Reshaping an antibody against a SnoaL-like domain

The binder, an antibody Fv, covers a mixed surface on a SnoaL-like domain-containing protein: an acidic strand edge, part of a helix, a loop rich in glutamate, and a turn built from phenylalanine, proline and glycines. All structures and effects on binding described here come from modelling and have not been tested experimentally.

Target: MTRTDLHSDALPSTVRGFLAAGTVHDADTASSFLTADVVVVDQDETFRGRDEVHAFLRDAGSEFEYTTEQTGARRVDDDHWVVTLRLEGTFPGGVAELDYRFTLRAGLIAELVIANHEA

Starting design: VH: EVQLVESGGGLVQPGGSLRLSCAASGFDIYFGIIHWVRQAPGKGLEWVASIAHYMSLYSYADSVKGRFTISADTSKNTAYLQMNSLRAEDTAVYYCARLVRVKDDNGSTYLLLRYWGQGTLVTVSS VL: DIQMTQSPSSLSASVGDRVTITCRASQSTDNPLAWYQQKPGKAPKLLIYSDDKLQSGVPSRFSGSRSGTDFTLTISSLQPEDFATYYCQQTDRSGILTFGQGTKVEIK

A model of the two together, with the target as the first chain:
């Protein structure tokens, strides 16, 4: 097991496309990168299947303004990737760093776990 | 349609604890931003704490940091303020309020507390 | 941090009077300002947002304006139901809320 930080262009196109769609709050486009049985885990909530995950993608961040910057990326293996995002905006604390942990299956996102980044 | 209802206030001795509840309806508290604002008798409004639950982000005023904990239970659509080590200066009516984002025709964004609960009184007295 | 200094702390006026309340920011800011009305025993009620925009359901006798670091709430013709305390409020970039200390309006 090796931890390696990567530039964004080394990420799978599916992961890059998902993150780009998320940046512009395009839940329809973001959902096109997901398996039918996708699971998203965010904090203490789990969203299962494309309908629940689409609603999560639509509603997350809808109550504030923020910018997003990728500050890290790590390949665990070809099907497991971690992307670190820095958000700055109008939410408590004004700054957040999040890890997006992707599990791919056949080139689509089957699982995404979102949690606060721990250095 | 959006409603916030506080509960859990009461009389407590200094050093004691209380948990306040803010029951929300008309929106999903998981995605919302909730603030607790308090008002001591005869005094102005003072911000206490805020939560953005889906990001696990919490912020506290210096006067309560280390003593108060804000949280939420999405299955009950309710936010909480756990108040420990209470002091006489914590005596106040505690309001929960929902911060909303409003965008005007020019694309400018404004943050405002449109929705408030009725308040719950906390009295810290020996 | 920007401090909001609200003046006067109280005033007395007659029905029909024009009433003006000011909040001054401690330094120049582009942050928009909101005004709230609070009647005894009630939660604050939003009146004005974005310096000068009237919240739905608020009578048109209320107006807001901005000049430099001074923000003004005006009641053009005071009514008996306008007896209340008024607060200004800004939100900074980190989401911290800052309230003015309030202005109590008493009807003669």
């Amino acid at each position: 097991m090796t931890r390696t930080d990567l530039h964004s262009d080394a990420l799978p196109s599916t992961v890059r496309g998902f993150l780009a769609a998320g940046t512009v709050h395009d839940a329809d486009t973001a959902s096109s990168f997901l398996t039918a049985d996708v699971v998203v885990v965010d904090q203490d909530e789990t969203f299962r299947g494309r309908d629940e995950v689409h609603a999560f993608l639509r509603d997350a961040g809808s109550e504030f303004e923020y910018t997003t910057e990728q500050t890290g990326a790590r390949r665990v293996d070809d099907d497991h990737w971690v992307v670190t995002l820095r958000l700055e905006g109008t939410f408590p604390g004004g700054v957040a760093e999040l890890d997006y942990r992707f599990t791919l299956r056949a080139g689509l996102i089957a699982e995404l776990v979102i949690a606060n980044h721990e250095a | 349609e959006v409603q916030l209802v506080e509960s859990g206030g009461g009389l407590v001795q200094p050093g004691g604890s209380l948990r306040l509840s803010c029951a929300a309806s008309g929106f999903d508290i998981y995605f919302g931003i909730i603030h607790w604002v308090r008002q001591a008798p005869g005094k102005g409004l003072e911000w206490v704490a805020s939560i953005a639950h889906y990001m696990s982000l919490y912020s506290y005023a210096d006067s309560v940091k280390g003593r108060f904990t804000i949280s939420a239970d999405t299955s009950k659509n309710t936010a909480y303020l756990q108040m420990n080590s209470l002091r006489a200066e914590d005596t106040a009516v505690y309001y929960c309020a929902r911060l909303v984002r409003v965008k005007d025709d020019n694309g400018s964004t404004y943050l405002l507390l449109r929705y408030w609960g009725q308040g719950t009184l906390v009295t810290v007295s020996s | 941090d920007i401090q909001m200094t609200q003046s006067p702390s109280s005033l007395s006026a007659s029905v029909g009077d024009r009433v003006t309340i000011t909040c001054r920011a401690s330094q120049s800011t582009d942050n928009p300002l909101a005004w709230y009305q609070q009647k005894p025993g009630k939660a604050p009620k939003l009146l004005i947002y974005s310096d000068d925009k009237l919240q739905s359901g608020v009578p048109s006798r209320f107006s807001g304006s901005r000049s430099g670091t001074d923000f003004t709430l005006t009641i053009s013709s005071l009514q008996p139901e306008d007896f209340a305390t008024y607060y200004c409020q800004q939100t900074d970039r980190s989401g911290i809320l800052t309230f003015g200390q309030g202005t109590k309006v008493e009807i003669k």

Numbering runs sequentially along each chain. Antibody residues are marked heavy or light, and all others belong to the target. Each mutant is built on the current lead and compared with it.

1. Changing heavy leucine 57 to phenylalanine and light serine 94 to aspartate gives a far poorer predicted binder. Heavy Leu57, in CDR-H2, lies against Phe91 and Ala96, while light Ser94, in CDR-L3, shares a backbone hydrogen bond with Gly93. The mutant has no reliable pose, so crowding by the ring or a misplaced charge can only be suspected. The starting design remains the lead.

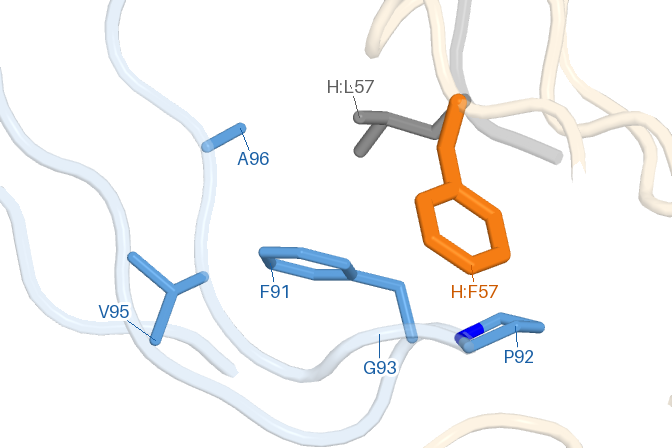
Heavy leucine 57 to phenylalanine near Phe91, Pro92 and Ala96, with the old side chain gray, the new one orange and target residues blue. In every panel, a dashed line is a polar contact in that particular model; the text counts only contacts that most of the models share.

2. With heavy histidine 53 to serine, the modelled interface improves. This CDR-H2 histidine hydrogen bonds to Asp44, whereas serine only grazes Qln43's side of the interface, and heavy Phe31 gains packing on Phe47. The smaller residue may let the neighbouring loop settle, outweighing the lost bond. This mutant becomes the lead.

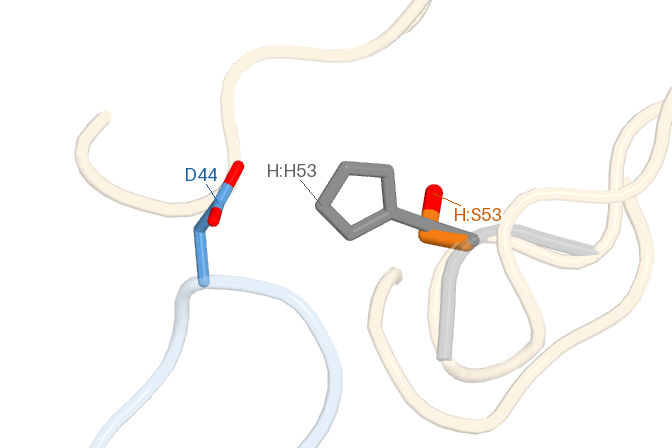
Heavy histidine 53 to serine, beside Asp44.

3. Heavy tyrosine 30 to tryptophan, serine 56 to tyrosine, arginine 98 to threonine and leucine 99 to glutamine are together predicted to destabilize the complex severely. In the lead, heavy Tyr30 of CDR-H1 hydrogen bonds to Asp42, heavy Ser56 bonds to Gln43, and heavy Arg98 of CDR-H3 forms a salt bridge with Glu63; heavy Leu99 is peripheral. Several polar anchors are disturbed at once, and no dependable pose emerges to show which matters most. The edits are dropped.

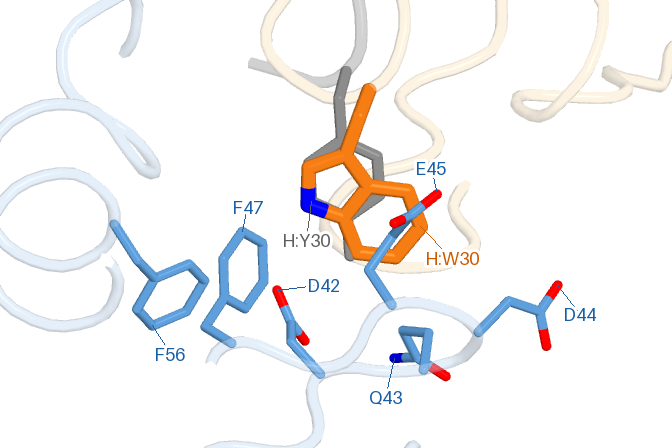
Heavy tyrosine 30 to tryptophan, with Asp42, Glu45 and Phe47.

4. Heavy threonine 109 to alanine leaves the modelled interaction about as strong as before. The CDR-H3 threonine hydrogen bonds to Glu65, and alanine simply rests against it. That bond seems to contribute little, perhaps because water serves the glutamate equally well. The lead stands.

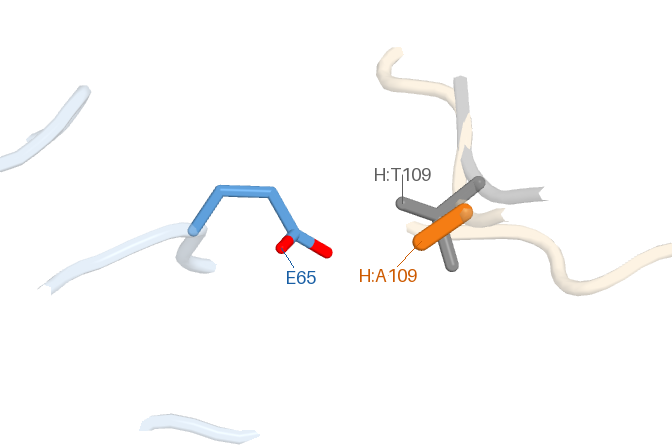
Heavy threonine 109 to alanine, next to Glu65.

5. Pairing heavy isoleucine 33 to alanine with heavy tyrosine 54 to valine makes the modelled interaction stronger. Heavy Ala33 keeps Phe64 but lets go of Phe91. Heavy Tyr54 spreads across Asp42, Phe56, Ala60, Gly61 and Phe64, of which valine retains only Ala60. Elsewhere, heavy Ser50 reaches Pro92 and light Ser94 gains a backbone bond to Gly94, while heavy Thr109 loses its bond to Glu65. Less bulk may allow a closer fit around the Pro92 turn, though neither edit is tested alone. Both are kept.

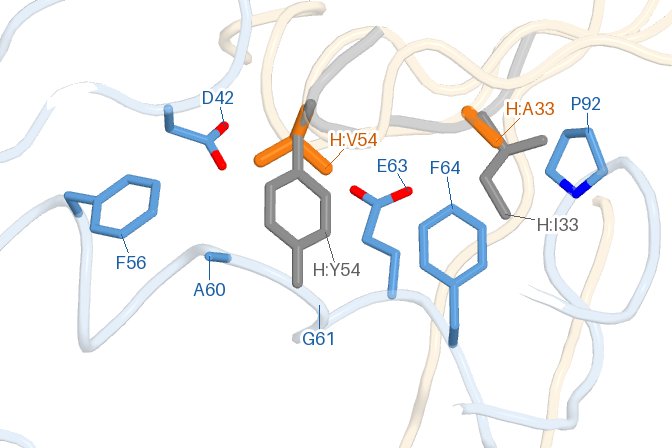
Heavy tyrosine 54 to valine and isoleucine 33 to alanine, around Ala60, Phe64 and Pro92.

6. A better predicted binder results from heavy phenylalanine 31 to tyrosine with light glycine 95 to alanine. The heavy 31 ring stays on the helix at Phe56, Asp59 and Ala60, although both it and heavy Tyr30 leave Phe47. Light Gly95 only skims the turn, whereas alanine packs against Phe91 and Pro92, and light Ser94 trades its Gly94 bond for contact with Gly93. A methyl group suits that nonpolar patch, but the credit cannot be divided. The pair joins the lead.

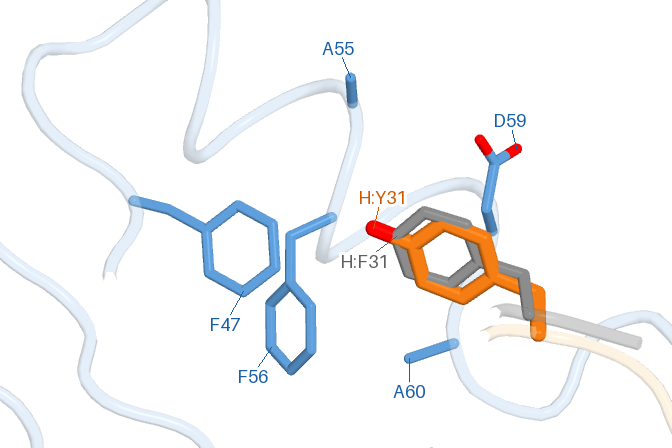
Heavy phenylalanine 31 to tyrosine, with Phe47, Phe56, Asp59 and Ala60.

7. Heavy alanine 33 to tyrosine makes no appreciable difference to predicted binding. Alanine touches just Phe64; tyrosine adds Phe91, Pro92 and a hydrogen bond to the Thr90 backbone. However, heavy Ser50 and light Ala95 both lose Pro92, so the ring appears to gain at its neighbours' expense. Alanine stays.

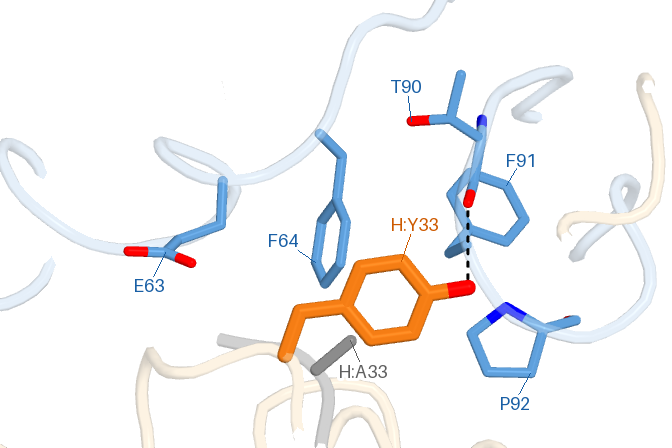
Heavy alanine 33 to tyrosine, among Phe64, Thr90, Phe91 and Pro92.

8. The combination of heavy leucine 57 to valine and heavy arginine 101 to lysine is predicted to stabilize the complex. Valine gives up Phe91 and Ala96 but holds Pro92. In CDR-H3, lysine preserves the arginine's bond to the Ser62 backbone and its packing on Glu63, and exchanges contact with Phe64 for a salt bridge to Glu65. The heavy Ser56 backbone also bonds to Asn116, while light Ala95 slips off Pro92. Better charge pairing is a plausible contributor, and both edits carry forward.

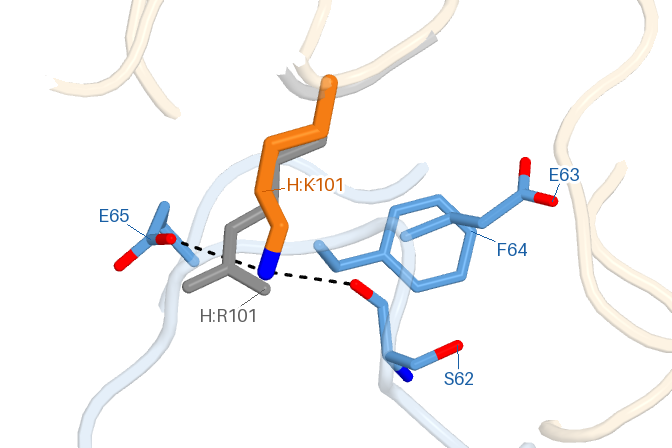
Heavy arginine 101 to lysine, along Ser62, Glu63, Phe64 and Glu65.

9. With heavy methionine 55 to leucine, heavy threonine 109 to alanine, heavy leucine 111 to glutamine and light serine 94 to arginine, the modelled interface improves. Heavy Leu55 keeps Phe91 and releases Phe64, and heavy Ala109 again forgoes the bond to Glu65. Heavy Gln111 retains the leucine's packing on Thr90 while adding hydrogen bonds to that residue and the Glu63 backbone. Light Arg94 turns a glancing contact into packing on Gly93 and Gly94, with a backbone bond to Gly93. Since the alanine edit was neutral earlier, the gain probably lies among the other three. All four are adopted.

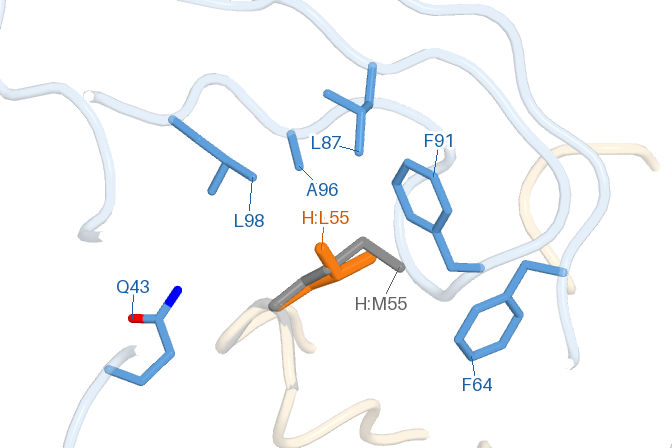
Heavy methionine 55 to leucine, near Phe64, Leu87, Phe91 and Leu98.

10. Heavy leucine 55 to serine makes the modelled interaction much weaker. This CDR-H2 leucine packs on Phe91, and without it no convincing pose is found. Methionine and leucine both serve here, which suggests that a small polar side chain leaves an important hydrophobic space unfilled. Leucine is retained.

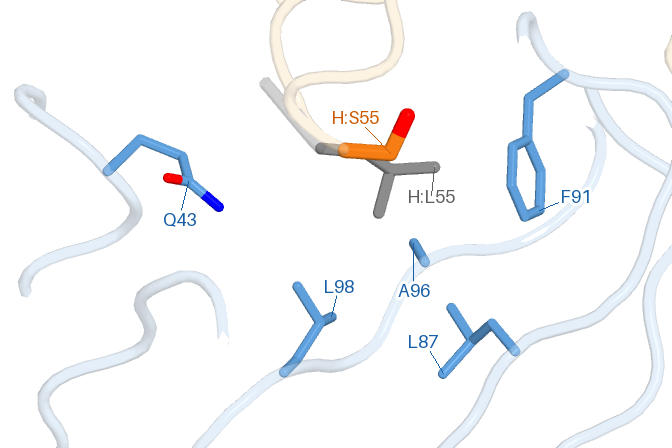
Heavy leucine 55 to serine, overlaid on the lead's pose near Leu87, Phe91 and Leu98.

11. Under heavy tyrosine 30 to methionine, heavy serine 50 to isoleucine, heavy valine 100 to asparagine and light arginine 94 to lysine, the modelled interface deteriorates sharply. Heavy Met30 lies on Asp42, Glu45 and Phe47 but loses the tyrosine's bonds to Asp42. Heavy Ile50 still meets Pro92, and heavy Asn100 brushes Glu63, where valine had no stable contact. Light Lys94 touches Gly93 without the backbone bond, and heavy Ser56 loses its bonds to Gln43 and Asn116. New CDR-H3 contacts with Glu63 and Phe64 apparently cannot offset these polar losses. None of the edits is kept.

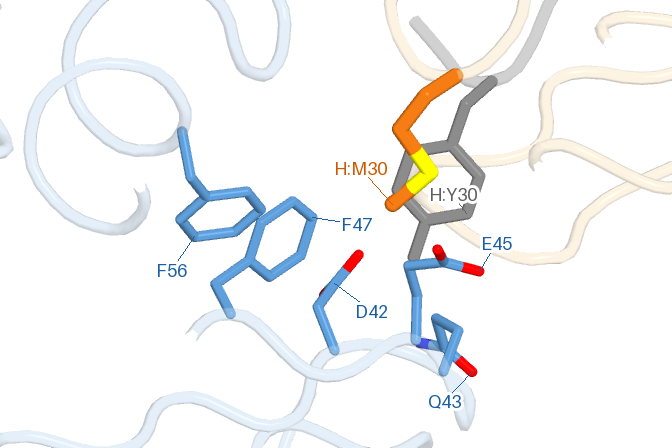
Heavy tyrosine 30 to methionine, facing Asp42, Glu45 and Phe47.

12. Heavy serine 59 to tyrosine plus light arginine 94 to threonine yields a poorer predicted binder. The heavy 59 side chain, in CDR-H2, moves from Pro92 to Gly93. Light Thr94 keeps the backbone bond and touches Gly94 but no longer packs on Gly93. Although heavy Ala33 gains Pro92 and heavy Lys101 gains Phe64, the turn may be less well enclosed. The lead is unchanged.

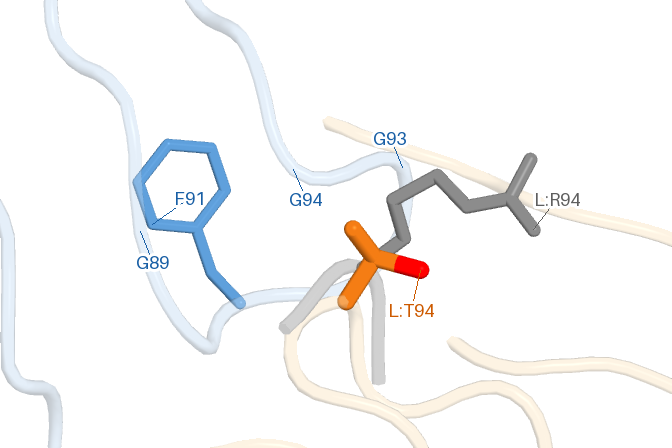
Light arginine 94 to threonine, beside Phe91, Gly93 and Gly94.

13. Predicted binding holds level with heavy tyrosine 30 to lysine. Like tyrosine, lysine bonds to the Asp42 backbone, and it adds salt bridges to Asp42 and Glu45 and packing on Phe47. The cost of desolvating those charges, along with the loss of heavy Ser56's bond to Gln43, may cancel the benefit. Tyrosine remains.

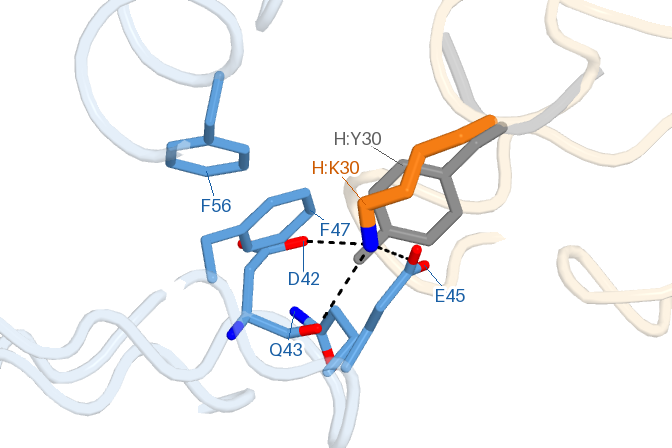
Heavy tyrosine 30 to lysine, with Asp42, Glu45 and Phe47.

14. Heavy tyrosine 31 to isoleucine, valine 54 to asparagine, valine 57 to phenylalanine and glutamine 111 to asparagine give a much poorer predicted binder. In the lead, the first two positions cover the helix, the third touches Pro92, and the fourth links Glu63 to Thr90. No trustworthy pose remains for comparison. Phenylalanine at heavy 57 also appears in the first mutant, making it suspect, but it is never tested alone. These edits are discarded.

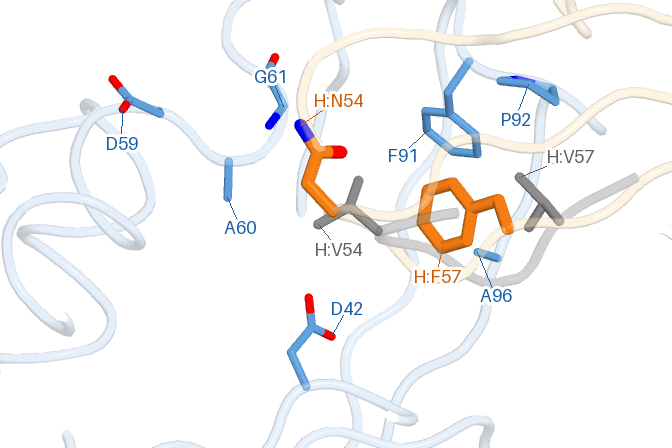
Heavy valine 57 to phenylalanine and valine 54 to asparagine, near Ala60, Phe91 and Pro92.

The best design overall is mutant 9, a far better predicted binder than the start, with a confidently modelled interface.

Final design: VH: EVQLVESGGGLVQPGGSLRLSCAASGFDIYYGAIHWVRQAPGKGLEWVASIASVLSVYSYADSVKGRFTISADTSKNTAYLQMNSLRAEDTAVYYCARLVKVKDDNGSAYQLLRYWGQGTLVTVSS VL: DIQMTQSPSSLSASVGDRVTITCRASQSTDNPLAWYQQKPGKAPKLLIYSDDKLQSGVPSRFSGSRSGTDFTLTISSLQPEDFATYYCQQTDRRAILTFGQGTKVEIK

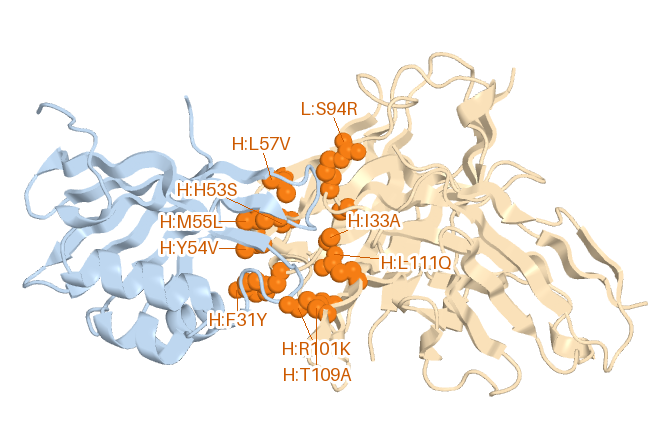
The final complex, with the target pale blue, the binder pale orange and side chains that differ from the start as orange spheres.

Against this target, the predictions favor a sizeable hydrophobic side chain at heavy 55 for Phe91 and an aromatic ring at heavy 31 on the helix. Compact residues suit heavy 53, 54 and 57, as well as heavy 50, heavy 59 and light 95 around Pro92; extra bulk at heavy 33 brings no gain. The acidic strand is best met by a hydrogen-bond donor at heavy 30, tyrosine or lysine, with heavy Ser56 facing Gln43. The glutamate loop pairs with positive charges at heavy 98 and 101, while heavy Gln111 links it to Thr90 and light Arg94 lies along the glycine turn. The models argue most directly against serine at heavy 55, and more tentatively against large rings at heavy 57 or 59 and edits that remove several hydrogen bonds together.